# Meeting an Acidic Strand and a Greasy Helix

What would you send to meet an aspartate? This one sits in a β-strand of a DUF1795 domain-containing protein from a Calditrichota bacterium, with a glutamate and an asparagine just before it. Nearby lie a helix, rich in hydrophobic residues, and a loop. The binder is a nanobody. Every structure and every verdict on binding here is computed, not measured.

Target sequence: MRQILRFALLFTTMGLIPLGAQQAEYEVEVAGQTYSATDNQPFTITSPQGEQFEIVIRRKETVEYNDNGIAFRYYSDMTFSTENDVGVITLTLDASESPLALIQIYSVPTTPDLIRKSLVEAFRNEFKSRQAEFLEESGREKIIQFNGVDCRGTVLEFYLARQRMQTEIYAFAKGASVIAVVLQHDMEDQELAEKYFSEIAATLR

Starting binder sequence: QVQLVESGGGLVQAGGSLRLSCAASGSIGVVFERGWYRQAPGKQRELVAAIDLGLFISYADSVKGRFTLSRDNAKNTVYLQMNSLKPEDTAVYYCNVRQEEDYWGQGTQVTVSS

A model of the two together, with the target as the first chain:
Amino acid sequence: MRQILRFALLFTTMGLIPLGAQQAEYEVEVAGQTYSATDNQPFTITSPQGEQFEIVIRRKETVEYNDNGIAFRYYSDMTFSTENDVGVITLTLDASESPLALIQIYSVPTTPDLIRKSLVEAFRNEFKSRQAEFLEESGREKIIQFNGVDCRGTVLEFYLARQRMQTEIYAFAKGASVIAVVLQHDMEDQELAEKYFSEIAATLR
Amino acid sequence: QVQLVESGGGLVQAGGSLRLSCAASGSIGVVFERGWYRQAPGKQRELVAAIDLGLFISYADSVKGRFTLSRDNAKNTVYLQMNSLKPEDTAVYYCNVRQEEDYWGQGTQVTVSS
């Protein structure tokens, strides 16, 4: 049920992508020799000179995106993907649970208000087409900070397949670009969503 | 000044497949929608498949499960894979890009014989 909600937003055509955090396994090559490693578990490598080293490889808790004129950090257990379309780049960050973040980069002349309103309508229409039931408080205003700067957004609240969902839509100017941010989660995952979204929002510059 | 070039139409037997391509070039404003419409003789032009704001793919009910919209970012091209074609799918297929105005290709004929 939860994957249907996340999948139906953008990725009906992406097939089966492993989601969520798992203990990572690595194949490590050192000077032509291959070693198997497991996240946070020591293993030994041998240098070409015969010297032995004990190695621990750890996945960083957060990683940086820095491209297309923006930068932010996100938790490394989110699935990250990029899609280019004419005039817009969409970054998708998907947790194994419900939290989903979308960042769109519009590098063509436009305004934050036009993009925010257009996204609100597109999301309303998409969820309506899936028989979502919008709550009366949908369309309310919310202010959050991106890199410490206030940004006004629109909140959609709705039921879909008996799950109470929230989608928040923001847009702001950055140089000649407009950046849109969409934050969506199942209300039962609100605490987890706060963890993931606050890292992105606090570092998005 | 968006230019749209369609290709891939033709004559095919019922049950067959075709793949339409639409390459876009020229100046780019905000693209609110891009995709495919079709028009059969004596009928209104109707949506077949479209991508809204780079996010949502919509399909006409009559083509769901048979047609698939995809895109190639490097070529600024959208594709319409049409499987299990029926005579009712016979139409001129138009590529569309919606900005402040709609831009249309010249159309490509798809004919499905019984």

Residues are counted straight along each chain, not by an antibody scheme. The aspartate is the target's D85, and the binder answers it with two arginines, R34 in CDR1 and R71 in the framework. The binder's N73 hydrogen-bonds to the target's E83 and N84. CDR1 and CDR2 cover the rest, mostly with hydrophobic side chains. Each design below changes the parent, which is the best design so far.

## CDR2 between strand and helix

The binder's L55, in CDR2, rests against the target's Q104 and F123. Judge the L55->I design: does predicted binding to the target drop? No, it is predicted to climb, and I55 enters the parent. It keeps both contacts and adds the target's L102. Isoleucine is as hydrophobic as leucine, so that extra greasy contact may help.

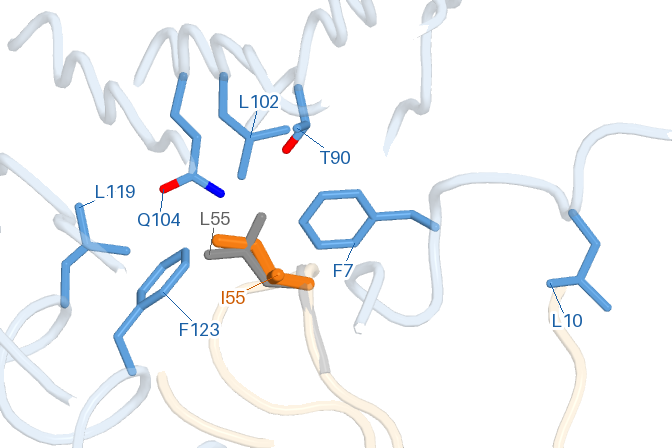
L55->I, with the old side chain in gray, the new one in orange and target residues including L102, Q104 and F123 in blue. Each close-up shows one of several predicted models, with close polar atoms joined by dashes; the description keeps to bonds found in a majority of the models.

Next door, the binder's L53 touches the target's S118 and L119, while its backbone hydrogen-bonds to Q104. G54 only grazes D85 and T90. What is your verdict on L53->W/G54->A: a help, a hindrance, or neither for predicted binding? A hindrance, and a large one; the parent stays. W53 keeps the backbone bond and spreads over Y106, I115, S118, L119 and A122, and A54 meets D85. Yet the binder's F32 loses L114 and S118. Perhaps the bulky tryptophan displaces it, though two mutations share the blame.

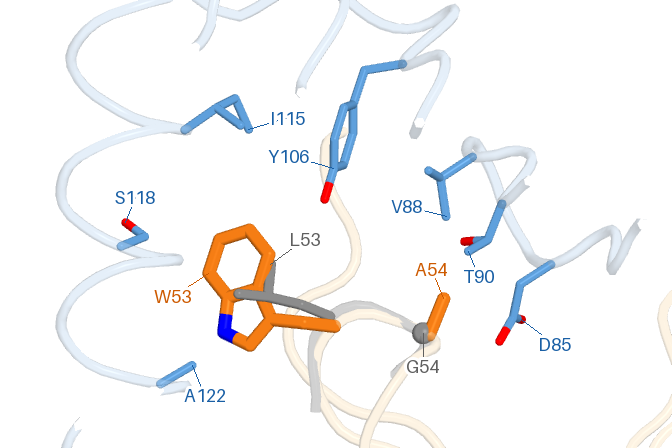
L53->W/G54->A, with the target's D85, Y106, I115, S118 and A122 among the residues drawn.

## CDR1 against loop and helix

The binder's V30, in CDR1, nestles against the target's Y106, T110 and I115. E100, in CDR3, has no steady contact. Compared with the parent, has V30->N/E100->H improved predicted binding? No, it is predicted to decline sharply, and the parent stands. The model can't place this binder with confidence, so there are no new contacts to read. Polar asparagine is probably a poor replacement for valine in a greasy spot, but the pair doesn't isolate it.

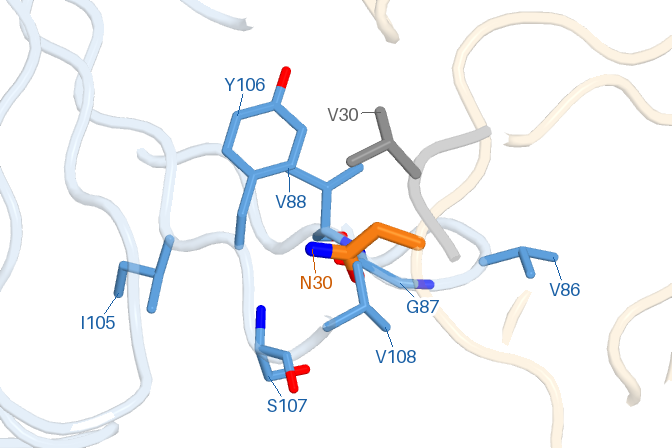
V30->N, laid onto the earlier design's pose, near the target's V86, V88, Y106 and V108.

Would something larger do better there? Take V30->Y, joined by F56->L in CDR2, where F56 lies on the target's A122, F123 and E126. Does predicted binding drop? Yes, and steeply; the parent is unchanged. Again no reliable pose emerges. Tyrosine may simply be too big for valine's place, although F56->L could share the fault.

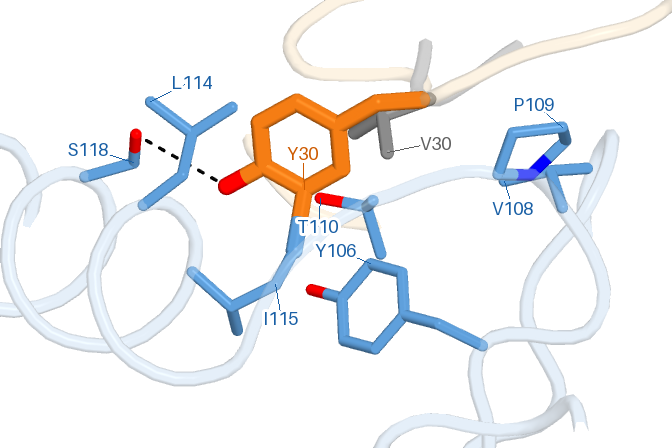
V30->Y, with the target's Y106, T110, L114 and I115 among the residues drawn.

Now G29->F/I55->G. The binder's G29 just brushes the target's V108, while I55 covers L102, Q104 and F123. A help, a hindrance, or neither for predicted binding? A hindrance, again a large one, so the parent remains. The whole binder settles differently: F29 reaches Y106, S118, L119 and A122, and its backbone bonds to Q104 and Y106. G55 holds nothing steadily. With no side chain, glycine can't replace isoleucine's hydrophobic contact, which may be part of the cost.

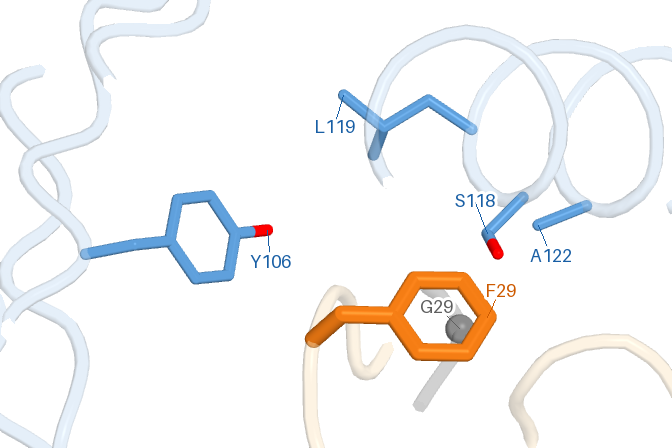
G29->F, with the old binder laid onto the new pose, near the target's Y106, S118, L119 and A122.

The binder's F32 sits on the target's L114 and S118, and R34 makes a salt bridge with D85 while touching V86. Has F32->M/R34->Y improved predicted binding over the parent? No, binding is predicted to fall far, and the parent is kept. M32 holds L114 but not S118. Y34 still hydrogen-bonds to D85 and touches V86, but an uncharged tyrosine can't form the salt bridge. Either loss may contribute.

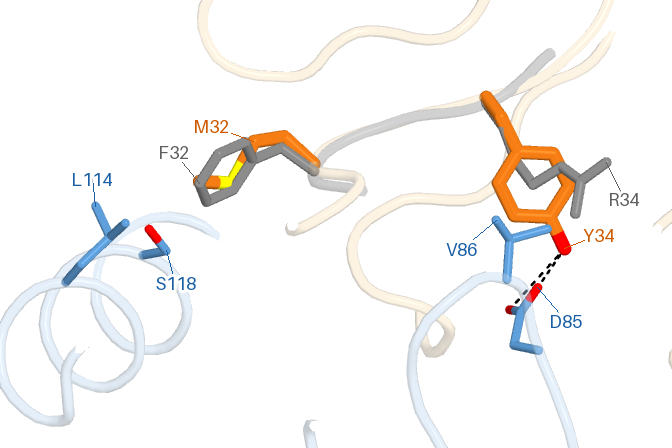
F32->M/R34->Y, with the target's D85, V86, L114 and S118.

## The edges of both loops

What about a residue with little to do? The binder's D52, in CDR2, has only a faint contact with the target's A122. Judge D52->L: does predicted binding drop? No, it is expected to hold steady, and the parent stays as it is. L52 finds no lasting contact of its own, so little seems lost or gained.

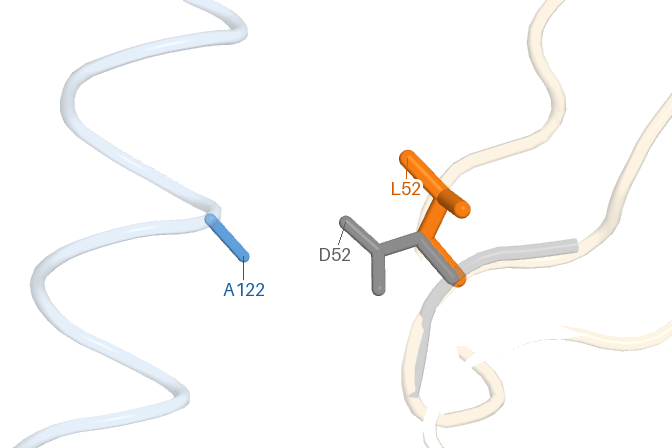
D52->L, with the target's A122.

Back in CDR1, G29 still only brushes the target's V108. Could you give a verdict on G29->D alone: a help, a hindrance, or neither for predicted binding? A hindrance, plainly, and the parent keeps its glycine. D29 lightly meets V108 and P109. A negative charge gains little from two hydrophobic residues, which may be why it fails to pay.

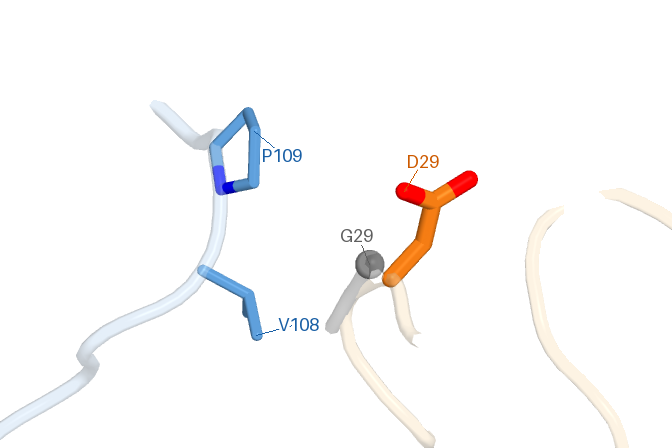
G29->D, with the target's V108 and P109.

Two loops change at once in I28->F/L53->N. The binder's I28 lightly meets the target's V108 and P109; L53 touches S118 and L119, with its backbone bonded to Q104. Has predicted binding improved on the parent? Yes, it is predicted to improve, and both mutations are carried forward. F28 now lies against V86. N53 keeps the backbone bond, adds a hydrogen bond to S118, and touches L119 and A122. The new hydrophobic contact at V86 is a plausible reason, but neither mutation can claim the credit.

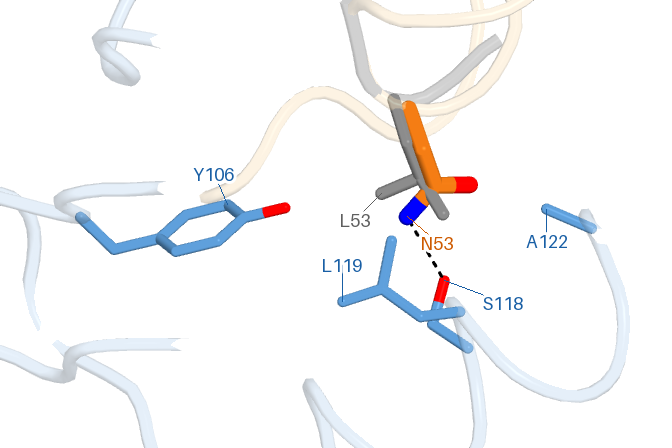
L53->N, with the target's Y106, S118, L119 and A122.

## The CDR2 tip and its neighbors

The binder's F56 covers the target's L9, A122, F123 and E126, while D52 grazes A122. With D52->S/F56->L, does predicted binding drop? No, it is modelled as about level, so the parent stays. L56 keeps A122, F123 and E126 and trades L9 for L5; S52 still grazes A122. Leucine is hydrophobic too, which may be enough here. Small shifts nearby, with I55 exchanging L102 for T90 and N53 leaving A122, bring no clear change.

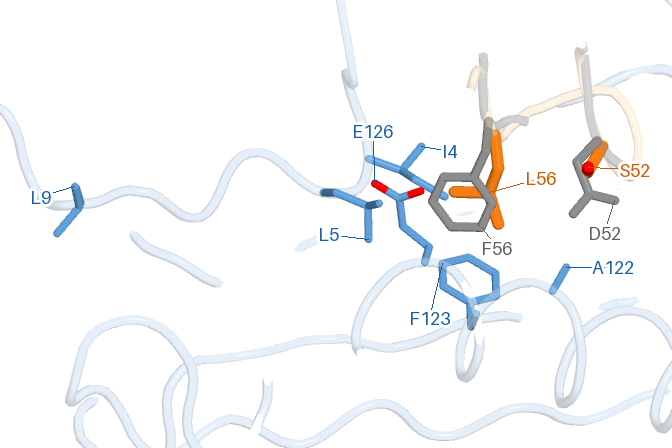
D52->S/F56->L, with the target's L5, L9, A122, F123 and E126 among the residues drawn.

Keep F56->L, but pair it with G54->D. The binder's G54 lightly touches the target's D85, T90 and Q104. A help, a hindrance, or neither for predicted binding? A hindrance, and a severe one; the parent stands. The model finds no dependable placement. An aspartate near D85 would set like charges against each other, a likely problem, though this pair alone doesn't prove it.

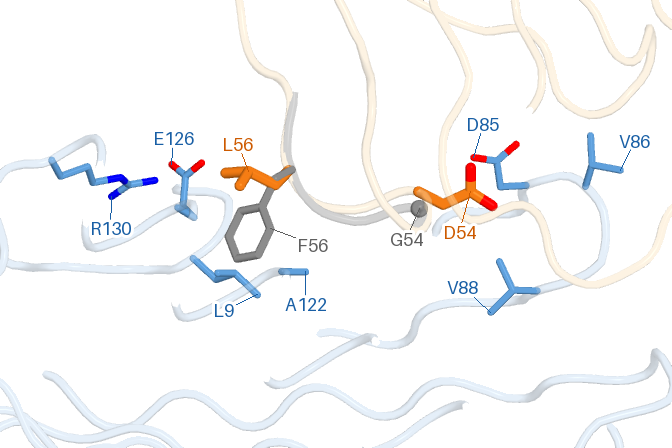
G54->D/F56->L, laid onto the earlier design's pose, near the target's D85, V86, A122 and E126.

The binder's I51 makes only slight contact with the target's D85. Has I51->M improved predicted binding over the parent? No, it is predicted to decline, and the parent remains. M51 touches D85 just as lightly. N53 loses A122, but it did so in the D52->S/F56->L design without clear harm. The contacts don't explain this one.

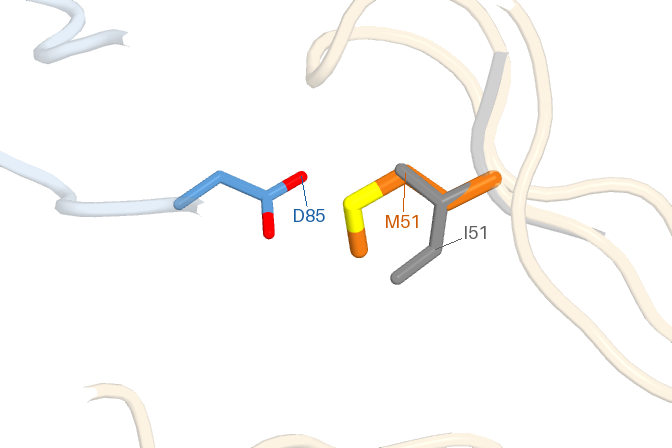
I51->M, with the target's D85.

## CDR1 and CDR2 together

Try V31->P/I51->V. The binder's V31 leans on the target's V86, and I51 skims D85. Does predicted binding drop? Yes, plainly, and the parent is retained. P31 only skims V86 and V88, V51 behaves much like I51, and N53 again leaves A122. These contacts give no firm reason, and the two mutations can't be separated.

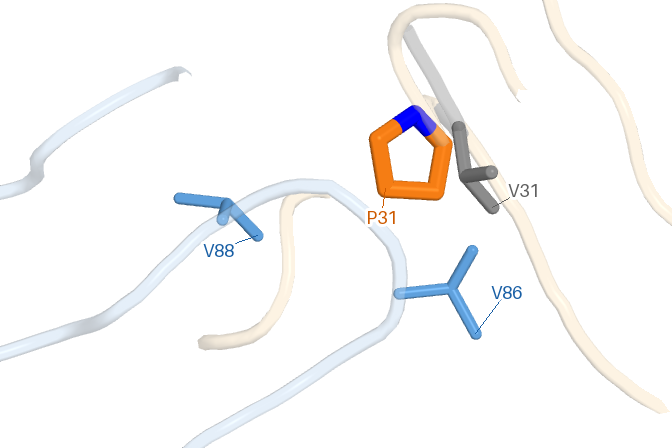
V31->P, with the target's V86 and V88.

How much does N53 matter? It bonds to the target's S118 and touches L119 and A122, while its backbone holds Q104. Your verdict on N53->S: a help, a hindrance, or neither for predicted binding? Neither, as far as the model can tell, so the parent keeps N53. S53 retains only the backbone bond to Q104. That bond may matter more here than the side chain's contacts.

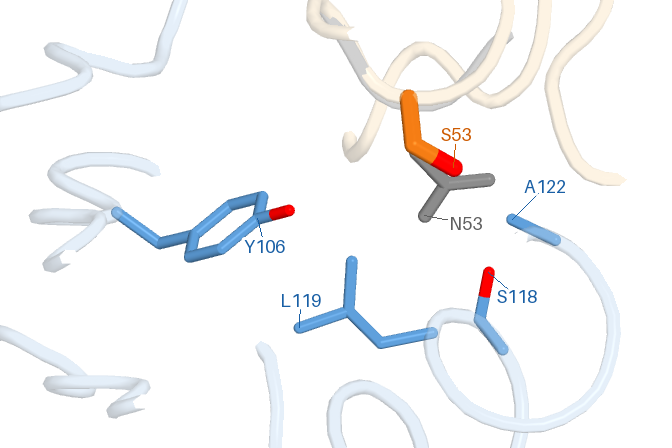
N53->S, with the target's Y106, S118, L119 and A122.

Now make CDR1 more polar with F28->S/F32->H. The binder's F28 covers the target's V86, and F32 covers L114 and S118. Has predicted binding improved on the parent? No, it is predicted to be far weaker, and the parent holds. S28 merely grazes V108 and P109. H32 keeps L114 and hydrogen-bonds to S118. Small, polar serine can't replace phenylalanine's hydrophobic contact with V86, a likely part of the loss.

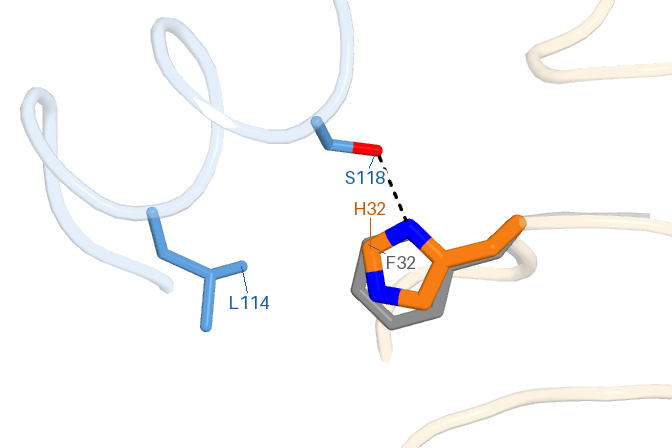
F32->H, with the target's L114 and S118.

Finally, G54->A/I55->L. The binder's G54 grazes the target's D85, T90 and Q104; I55 covers L102, Q104 and F123. Does predicted binding drop? No, it is predicted to climb, and this design becomes the parent. A54 meets F123, L55 moves to E83 and T90, and N53 gains a hydrogen bond to Y106. Meanwhile V31 leaves V86, N53 leaves L119, and R34 loses its salt bridge with D85. Alanine's small hydrophobic side chain suits F123, which may help, but the pair shares the credit.

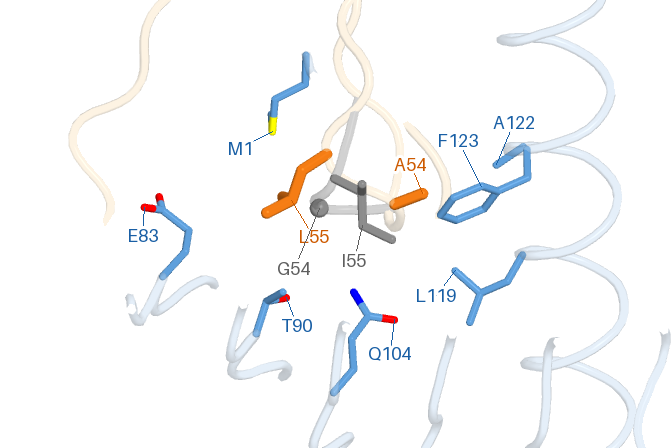
G54->A/I55->L, with the target's E83, T90, Q104 and F123 among the residues drawn.

## The finished interface

That last design is the best overall, with predicted binding far better than the start's. Position 55 has returned to leucine, so the net changes are I28->F, L53->N and G54->A.

Final binder sequence: QVQLVESGGGLVQAGGSLRLSCAASGSFGVVFERGWYRQAPGKQRELVAAIDNALFISYADSVKGRFTLSRDNAKNTVYLQMNSLKPEDTAVYYCNVRQEEDYWGQGTQVTVSS

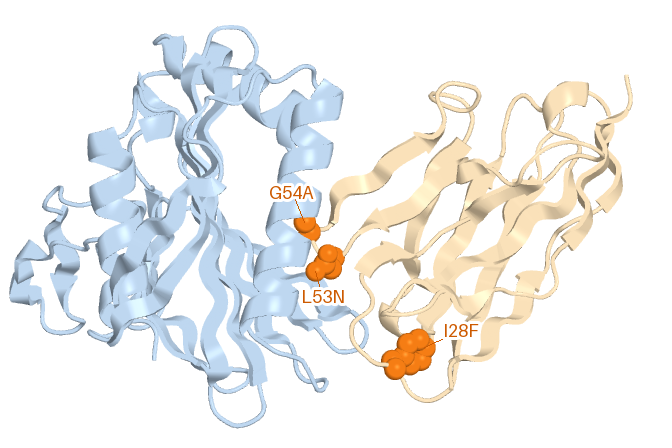
The whole final complex, with the target in pale blue, the binder in pale orange, and side chains that differ from the start as orange spheres.

## What this target wants from a binder

So what do the predictions favor? In CDR1, they favor hydrophobic side chains: phenylalanine at 28 for the target's V86, compact valine at 30 for Y106 and I115, and phenylalanine at 32 for L114 and S118. Every replacement tried at 30 or 32 did badly, but always beside another mutation. Glycine suits 29; aspartate alone weakened predicted binding there.

In CDR2, position 53 accepts asparagine or serine, with its backbone on Q104, while tryptophan came with a large loss. Position 54 favors something small, and aspartate near D85 looks risky. Position 55 favors leucine or isoleucine, the better choice perhaps depending on its neighbors. At 56, phenylalanine works, and leucine held level in one pairing. Isoleucine is the safer choice at 51, for reasons the contacts don't show, and 52 seems tolerant.

And the aspartate we began with? In the final model R71 bridges both E83 and D85, and N73 bonds to E83 and N84. Neither was varied, so their importance is inferred. R34's bridge to D85 is less certain: the design that replaced R34 did badly, yet the final one loses that bridge and still comes out ahead. The predictions favor positive or polar groups at the acidic strand, hydrophobic ones at the helix, and caution with bulk or negative charge between them.